Student: The target is a DUF3298 domain-containing protein from Cellulophaga: MKLKLTLLIFSLLVLGCKKKDELTISPLSYKSEDCTDCPEVLIDIFDFKDDTSFSKNINASLKKEVINELLYDDEVKVATIEEAILSFKEGYLDLKKMYPEETLSWEASIKGDIVFENKDVLTIKLETYIFTGGAHGYSATRLLNFDKKKGDQLENWQLIKDKERFIHLAEIKFKIQEDIPQNGYINSTGFMFENDIFYLPSNMGFTKKGMLLVYNQYEVASYADGPITLLLPYDEIKNYITVKLKKE

The starting design is a 71-residue minibinder: MKYTAKQLYKIASKNFYKIKEELKELGIENYSEEDVFNFVIMQIKKYNLDLDDYDDYLFLIMALDLFFGKV

Structure prediction before any mutation:
């Protein structure tokens, strides 16, 4: 009787003590060569060190996003960030050769940060700036959401479990924030939503304070208006999202 | 919408240099917004694009912004 109870207690302790992984994260930084006619490229991201599908999948997705930001020539295919930096430099040199009096130094900066993590989901914020000439560059924020089990990147439809109600709430909040009459068309004050219909941005993800929706430059407003961000507090959206909130 | 705003901006950035060189070849150094607008319209027509198409409309806006900044 004591041995069977001891084995039962030990079995319960083993099950209850199955801790889950602490993620090991290392900084990963790239800087372009400092030379005449070298574009300035600064990349500050990170690398998950664990030998797991989760770590490998997130690292691969983050690398792919950084590479895609740097590729100027769509016909070029590269496998590494170093190759993407070289491709960015070659794009500059090619344009300088073709238009020698019109060249401004190119630049790129990319910064990645983990902005939310719980048992089920991890959100990476990727902030980018690319300048390839003209009056100004292009700044963007990307929110990358990952399933913590396999490290698969989640699509927007996997974040929201009641899309119709979520969109309705988001539209109300957007109109309040941007001073648009609730009974007015979404573009009535000068926004540029396609077909004059409110829609969610492609960029959304989790933060400590709520779900962040990001309309990047040109997505629904002119460059001069800048990016539009909408923070939806968890208390208002908890019934419409898939993420379970963690106690702090 | 066929392209993202970022993808369209990348295309507009590539065409910026081409349009700028074409204006220079015509001897136009003090180009106006109308000069750039007409050149962008020529590019739209050359590629059989449609101003009722949202992507083409956004491309025109981006092209003008690359030359003049805030409009």
């Amino acid at each position: 009787m004591k041995l069977k109870l001891t084995l039962l207690i030990f079995s319960l302790l083993v099950l209850g003590c199955k801790k889950k992984d602490e993620l090991t994260i290392s900084p990963l930084s790239y800087k372009s060569e400092d030379c005449t006619d070298c574009p300035e490229v600064l990349i500050d991201i990170f690398d998950f060190k664990d030998d797991t599908s989760f770590s490998k999948n997130i690292n691969a997705s983050l690398k792919k996003e950084v590479i895609n930001e740097l590729l100027y020539d769509d016909e070029v295919k590269v496998a590494t960030i170093e190759e993407a930096i070289l491709s960015f430099k070659e794009g500059y040199l090619d344009l300088k050769k073709m238009y020698p009096e019109e060249t401004l130094s190119w630049e790129a900066s990319i910064k990645g940060d983990i902005v939310f993590e719980n048992k089920d989901v991890l959100t990476i914020k990727l902030e980018t700036y690319i300048f390839t000439g003209g009056a100004h560059g292009y700044s963007a924020t990307r929110l990358l959401n990952f399933d913590k089990k396999k490290g698969d990147q989640l699509e927007n439809w996997q974040l929201i479990k009641d899309k119709e109600r979520f969109i309705h709430l988001a539209e109300i909040k957007f109109k309040i924030q941007e001073d648009i009459p609730q009974n007015g068309y979404i573009n009535s004050t000068g926004f540029m939503f396609e077909n004059d219909i409110f829609y969610l941005p492609s960029n959304m993800g989790f933060t400590k304070k709520g779900m962040l929706l990001v309309y990047n430059q040109y997505e629904v407003a002119s460059y001069a208006d800048g990016p539009i961000t909408l923070l939806l507090p968890y208390d208002e959206i908890k019934n419409y999202i898939t993420v379970k909130l963690k106690k702090e | 919408m066929k392209y993202t705003a970022k993808q369209l901006y990348k295309i507009a950035s590539k065409n910026f240099y081409k349009i700028k060189e074409e204006l220079k070849e015509l001897g136009i150094e003090n180009y106006s917004e109308e000069d750039v607008f007409n050149f962008v319209i020529m590019q739209i027509k050359k590629y059989n694009l449609d101003l009722d198409d949202y992507d083409d409309y956004l491309f025109l806006i981006m092209a003008l912004d690359l030359f003049f900044g805030k409009v």

How does it sit?

Tutor: Every structure and binding effect here is computed, not measured. In the binder's first helix, Lys6 and Lys10 pair with target Glu69 and Asp74, Tyr9 lies against target Tyr138 and Tyr218, and Tyr17 nestles among target Leu95, Tyr99, Thr132 and Gly133. Its third helix brings Leu58, Met62 and Asp65 onto target Tyr218. Each trial mutates the parent, meaning the best binder so far.

Student: What do K6N, F16S and Y17Q do? Besides those Lys6 and Tyr17 contacts, Phe16 rests on target Gly134.

Tutor: They are predicted to impair binding greatly. Asn6 hydrogen-bonds to target Glu69, Ser16 hardly reaches the target, and Gln17 keeps only target Tyr99. Removing two aromatic rings probably costs much of the helix's packing, though no mutation is isolated.

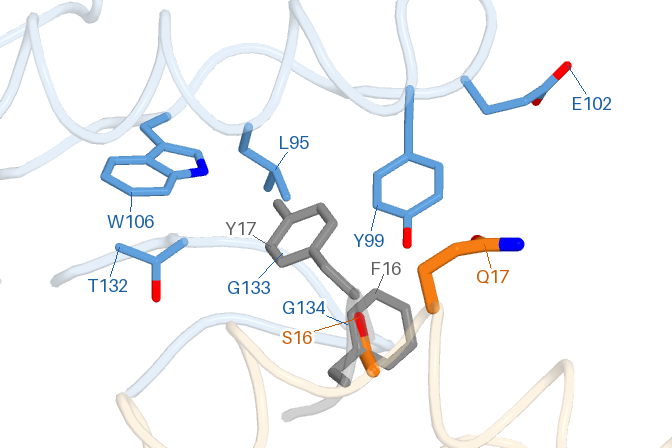
Y17Q and F16S near target Leu95, Tyr99 and Gly134, with old side chains gray, new ones orange and target residues blue. In every panel, a dashed line is a polar contact in that particular model; only those that persist from model to model count as bonds in the text.

Student: And S13P, K18P, K24N and F68Y? Ser13 hydrogen-bonds to target Thr132, Lys24 pairs with target Glu101 and Glu102, and Lys18 and Phe68 only graze the surface.

Tutor: The calculation strongly disfavors them and finds no reliable placement for the binder. Proline cannot donate a backbone hydrogen bond, so two of them plausibly disrupt the first helix.

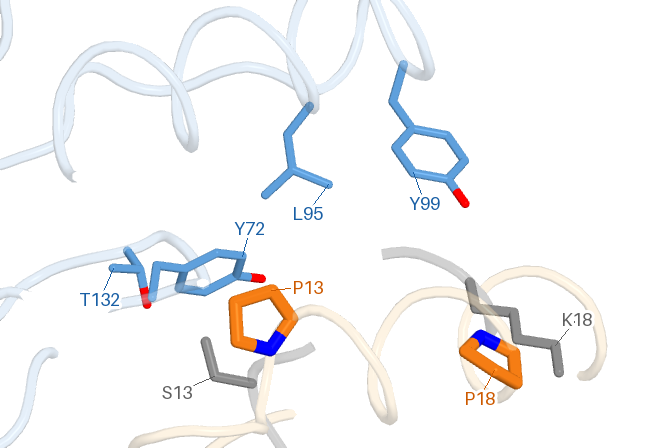
S13P and K18P laid onto the parent's pose, near target Tyr99 and Thr132.

Student: How about K6E, S13K and F16I, where the parent touches target Glu69, Tyr138, Thr132 and Gly134?

Tutor: Predicted binding is about the same, so the parent stays. In a shifted pose, Glu6 sits near the like-charged target Glu69 but pairs with target Arg142. Lys13 bonds to the backbone of target Gly133, while Ile16 loses contact. Gains and losses may cancel.

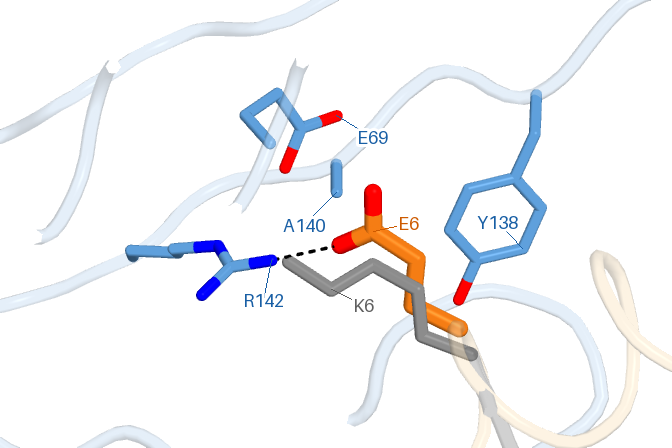
K6E beside target Glu69, Tyr138 and Arg142.

Student: What of Y9I, E21W and G69I? Tyr9 also bonds to the backbone of target His136, Glu21 leans on target Tyr99, and Gly69 skims target Ala135 and His136.

Tutor: The variant roughly matches the parent in silico and is not kept. Ile9 still meets target Tyr138 and Tyr218, while Trp21 and Ile69 find no lasting partner. The pose shifts, and fresh contacts around target Gly133 to Ala135 may offset the lost bond.

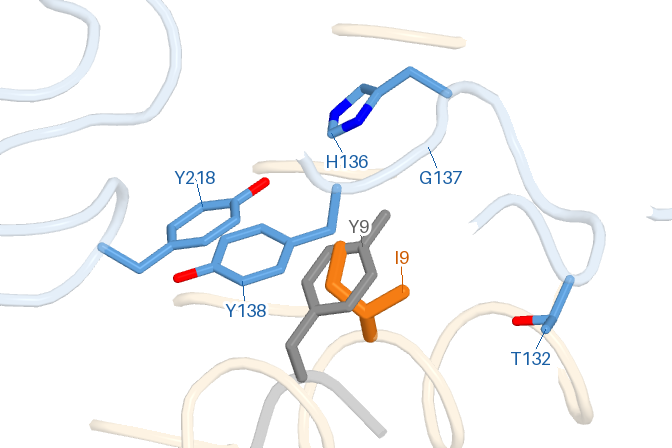
Y9I near target His136, Tyr138 and Tyr218.

Student: What happens with S13W, F16N, K24Q and G69W? The old residues meet target Thr132, Gly134, the Glu101 and Glu102 pair and, faintly, Ala135 and His136.

Tutor: This trial underperforms badly in silico, with no trustworthy pose to read contacts from. Tryptophan may be too bulky at binder position 13, although the other mutations could contribute.

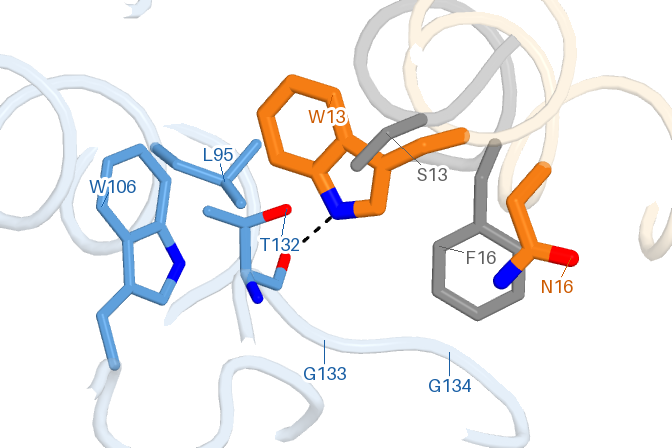
S13W and F16N with target Thr132, Gly133 and Gly134.

Student: And F16Y, E21K, N48G and V71F? Phe16 lies on target Gly134 and Glu21 on target Tyr99, while loop residues Asn48 and Val71 have no regular partner.

Tutor: Together they are predicted to improve binding, and this becomes the parent. Tyr16 and Lys21 keep those contacts, and the backbone of Phe71 bonds to the backbones of target Tyr223 and Ala224, though Ser13 loses its hydrogen bond. Securing the binder's tail may help, but the credit belongs to the set.

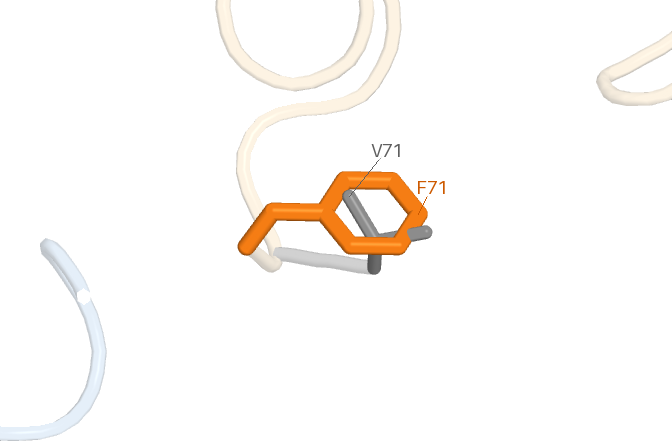
V71F, with no target residue close enough to draw.

Student: What about Y9N, K21E and L66K? Tyr9 contacts target His136, Tyr138 and Tyr218, Lys21 touches target Tyr99, and Leu66 shares a backbone bond with target Ala135.

Tutor: The calculation disfavors them. Glu21 adds a hydrogen bond to target Tyr99 and Lys66 preserves the backbone bond, but Asn9 retains only target Tyr138. A small polar residue probably covers this aromatic patch poorly.

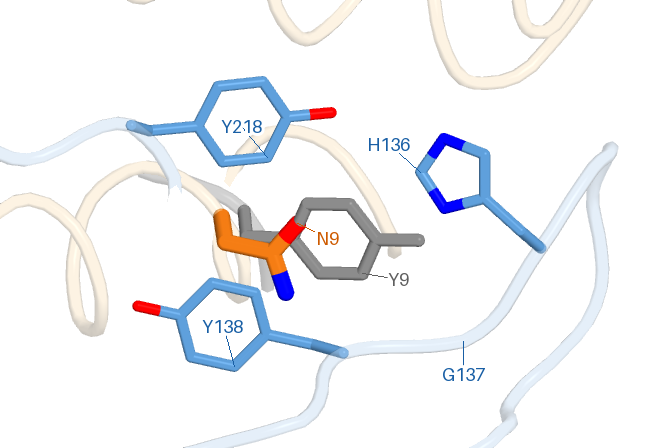
Y9N beside target His136, Tyr138 and Tyr218.

Student: And Y9W, S13A and M42K? Tyr9 occupies that same patch, Ser13 now just brushes target Thr132, and Met42, in the second helix, is off the interface.

Tutor: This variant outperforms the parent in silico and replaces it. Trp9 lacks the tyrosine's hydrogen bond but spreads over target His136, Gly137, Tyr138 and Tyr218. Ala13 makes little contact and Lys42 nothing steady, so the broader ring is a likely, though unseparated, contributor.

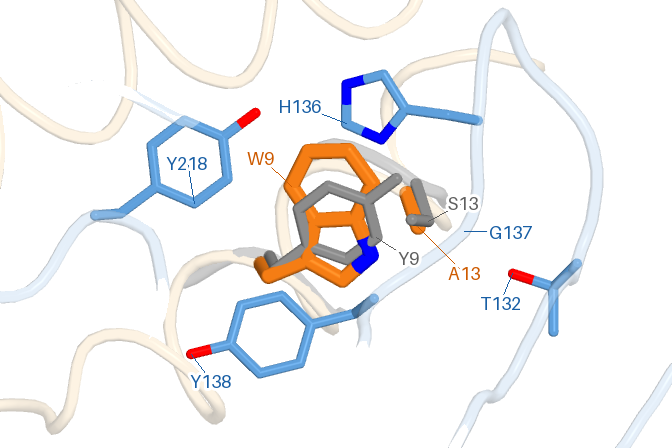
Y9W and S13A near target Thr132, His136, Tyr138 and Tyr218.

Student: How do D65E, L66V and F67G fare? Asp65 hydrogen-bonds to target His136 and Tyr218, Leu66 has its backbone bond to target Ala135, and Phe67 grazes that alanine.

Tutor: A large loss of binding is predicted. Val66 keeps the backbone bond, and Glu65 reaches target Tyr223 but no longer bonds to target Tyr218, which binder Leu58 also leaves. The longer acid may fit less well, and glycine and valine may loosen the helix.

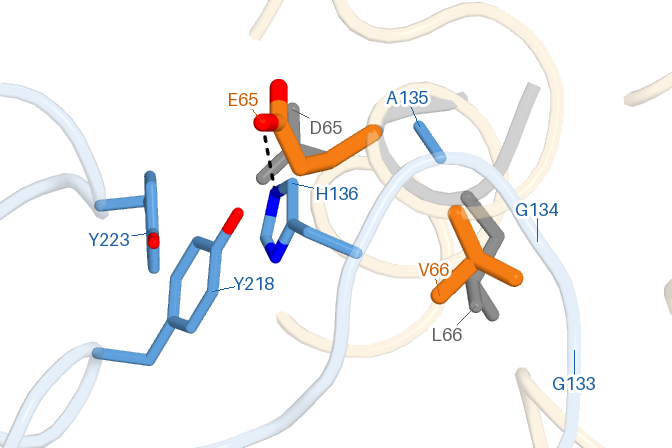
D65E and L66V near target Ala135, His136 and Tyr218.

Student: What about M1L, K14F, L58F and F68I? The backbone of Met1 bonds to target Glu194, Lys14 holds target Tyr72, Leu58 meets target Tyr218, and Phe68 skims target Ala135.

Tutor: They underperform in silico. Leu1 loses its bond and Ile68 stays marginal, yet Phe14 adds target Leu95, and Phe58 adds target Met192 and Val220. The contacts do not readily explain the decline.

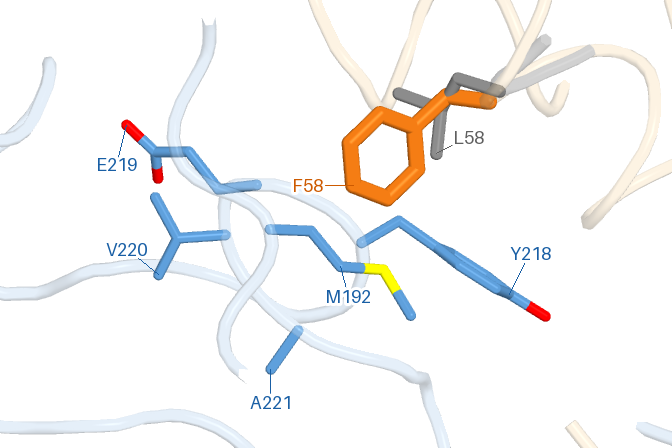
L58F near target Met192, Tyr218 and Val220.

Student: And W9Y, Y16F and F71V? Trp9 covers the aromatic patch, Tyr16 rests on target Gly134, and Phe71 has a backbone bond to target Tyr223.

Tutor: Restoring these starting residues is heavily disfavored by the calculation. Tyr9 regains its bond to target His136 and Phe16 keeps its contact, but Val71 lets go, and binder Lys10 and Lys14 lose contacts with target Tyr72. This suggests that at least one of the replaced residues matters, without showing which.

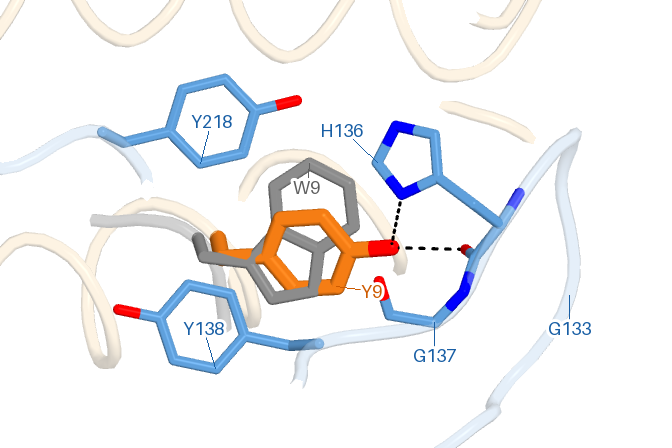
W9Y beside target His136, Gly137, Tyr138 and Tyr218.

Student: What comes of K24R, Y54I, I61W and G69F? Lys24 pairs with target Glu101, Tyr54 bonds to the backbone of target Met192 and lies on target Glu194, and Ile61 and Gly69 make only glancing contact.

Tutor: They are predicted to impair binding. Arg24 and Trp61 hold nothing steadily, and Ile54 keeps only target Glu194. Phe69 gains target His136 and Tyr223, while binder Phe71 loses its backbone bond. The missing polar links may outweigh the added packing.

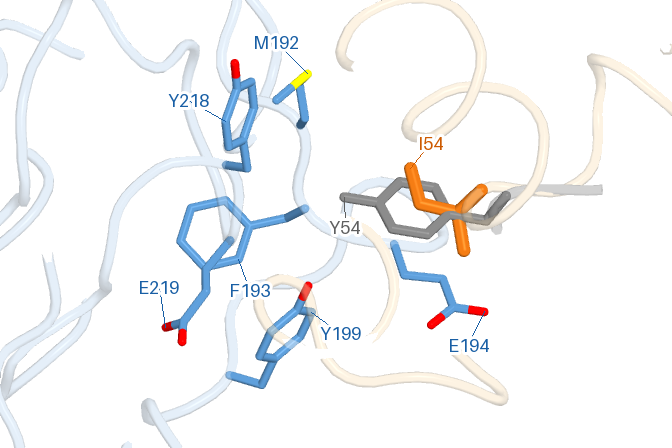
Y54I near target Met192 and Glu194.

Student: How about A5S, K6A and K18Y? Ala5 sits against target Tyr218 and Glu219, Lys6 lies by target Glu69, Tyr138 and Arg142, and Lys18 brushes target Tyr99.

Tutor: The calculation sees little difference, so the parent stays. Ser5 bonds to target Tyr138 and the backbone of target Gln217, Ala6 stays on target Tyr138, and Tyr18 is unengaged. New hydrogen bonds may compensate for salt bridges lost at binder positions 6, 10 and 24.

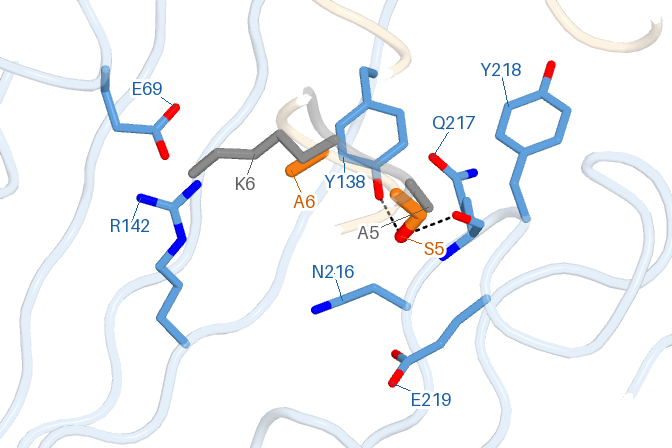
A5S and K6A near target Glu69, Tyr138 and Gln217.

Student: And W9F, K10R, Y16P and L66Y? Trp9 is on the aromatic patch, Lys10 engages target Leu71, Tyr72 and Asp74, and Tyr16 and Leu66 meet target Gly134 and Ala135.

Tutor: In silico, this trial underperforms by a wide margin. The binder shifts, with Pro16 on target Thr132 and Tyr66 bonding along that loop, while Phe9 and Arg10 disengage. The proline may distort the first helix enough to displace its anchors.

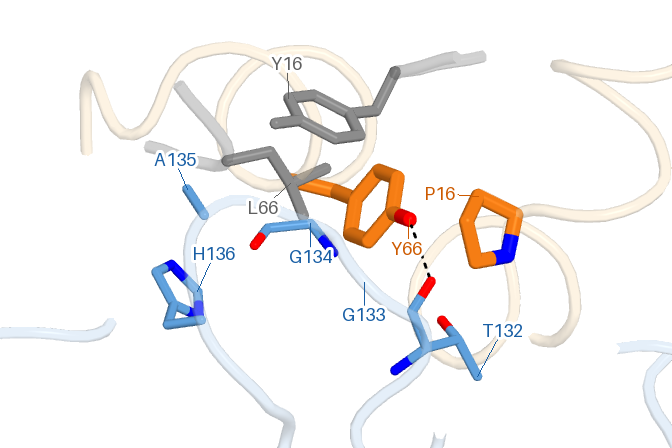
L66Y and Y16P along target Thr132 to His136.

Student: What do K10Q, A13V, Y16V and M62F do? Lys10 and Tyr16 have those same partners, Ala13 grazes target Thr132, and Met62 presses on target Tyr218.

Tutor: They are predicted to impair binding severely, and no dependable pose emerges. Branched valines suit helices poorly and glutamine cannot form a salt bridge, either of which might contribute.

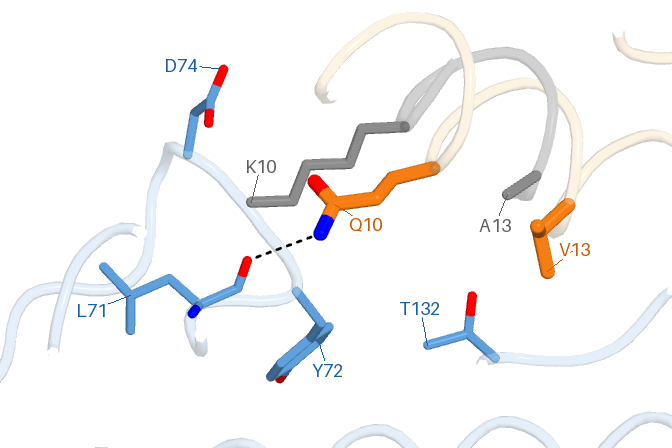
K10Q and A13V with target Tyr72, Asp74 and Thr132.

Student: What of K6W, D65Y and F67Y? Lys6 pairs with target Glu69, Asp65 bonds to target His136 and Tyr218, and Phe67 skims target Ala135.

Tutor: The set is strongly disfavored by the calculation. Trp6 lies on target Tyr138 and Ala140 without the salt bridge, Tyr65 keeps target His136 but loses Tyr218, and Tyr67 has no stable partner. The pose moves, perhaps because the larger rings push the helices out of position.

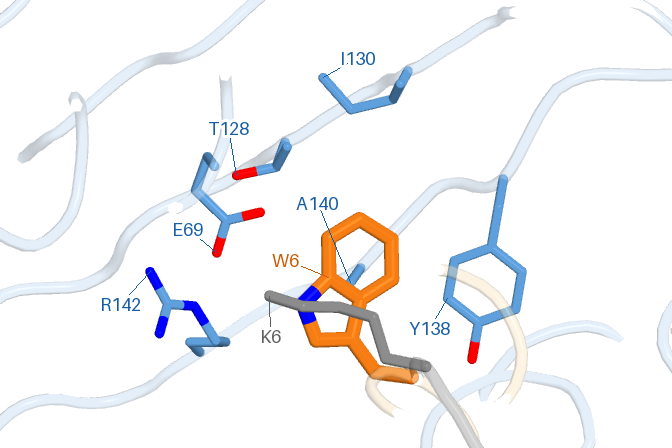
K6W near target Glu69, Tyr138 and Ala140.

Student: And V40A, D52T and D56M? They sit in the second helix, a loop and the third helix, none in steady contact with the target.

Tutor: The calculation favors them, and they are carried forward. The new residues also stay off the interface, while binder Leu58 and Asp65 lose some packing. Contacts do not explain the gain; an effect on the binder's fold or charge is possible.

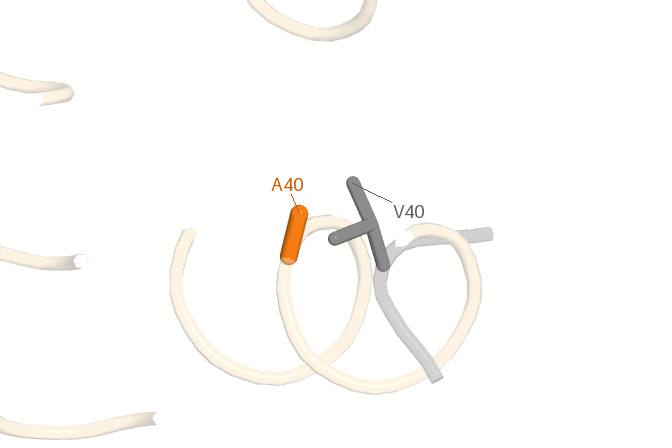
V40A, with no target residue near enough to show.

Student: Which design is best overall?

Tutor: That variant, which far outperforms the start in silico and has a confidently predicted interface. It carries Y9W, S13A, F16Y, E21K, V40A, M42K, N48G, D52T, D56M and V71F: MKYTAKQLWKIAAKNYYKIKKELKELGIENYSEEDVFNFAIKQIKKYGLDLTDYDMYLFLIMALDLFFGKF

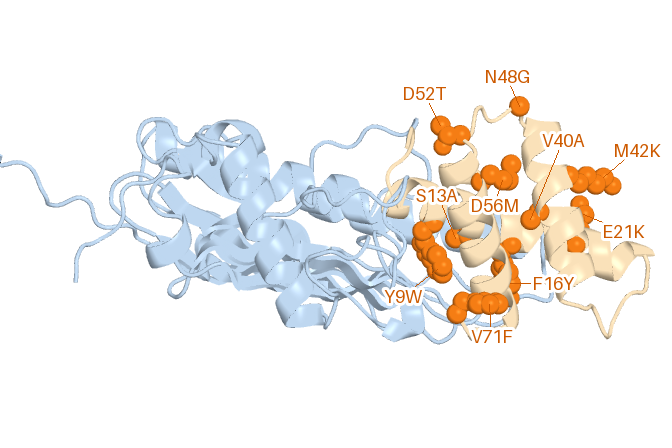
The final complex, with the target pale blue, the binder pale orange and side chains that differ from the start as orange spheres.

Student: So what does this target want from a binder?

Tutor: The predictions favor an unbroken first helix bearing aromatic rings: Trp9 across target His136 to Tyr138 and Tyr218, Tyr16 on target Gly134, and Tyr17 among target Leu95, Tyr99 and Thr132. Lysines flank them, with Lys10 and Lys14 around target Tyr72 and Asp74, and Lys20 at target Glu102. Binder position 6 appears more tolerant.

Elsewhere, they favor a short acid, Asp65, bonding to target His136 and Tyr218, hydrophobic Ile61 and Met62 on that tyrosine, and Tyr54 reaching the backbone of target Met192. Binder Leu66 and Phe71 add backbone bonds to target Ala135 and Ala224.

They disfavor variants with prolines in the first helix, small polar replacements at binder positions 9 or 17, larger residues at 65, or tryptophan or valine at 13. Because the mutations come in groups, each of these preferences remains an inference.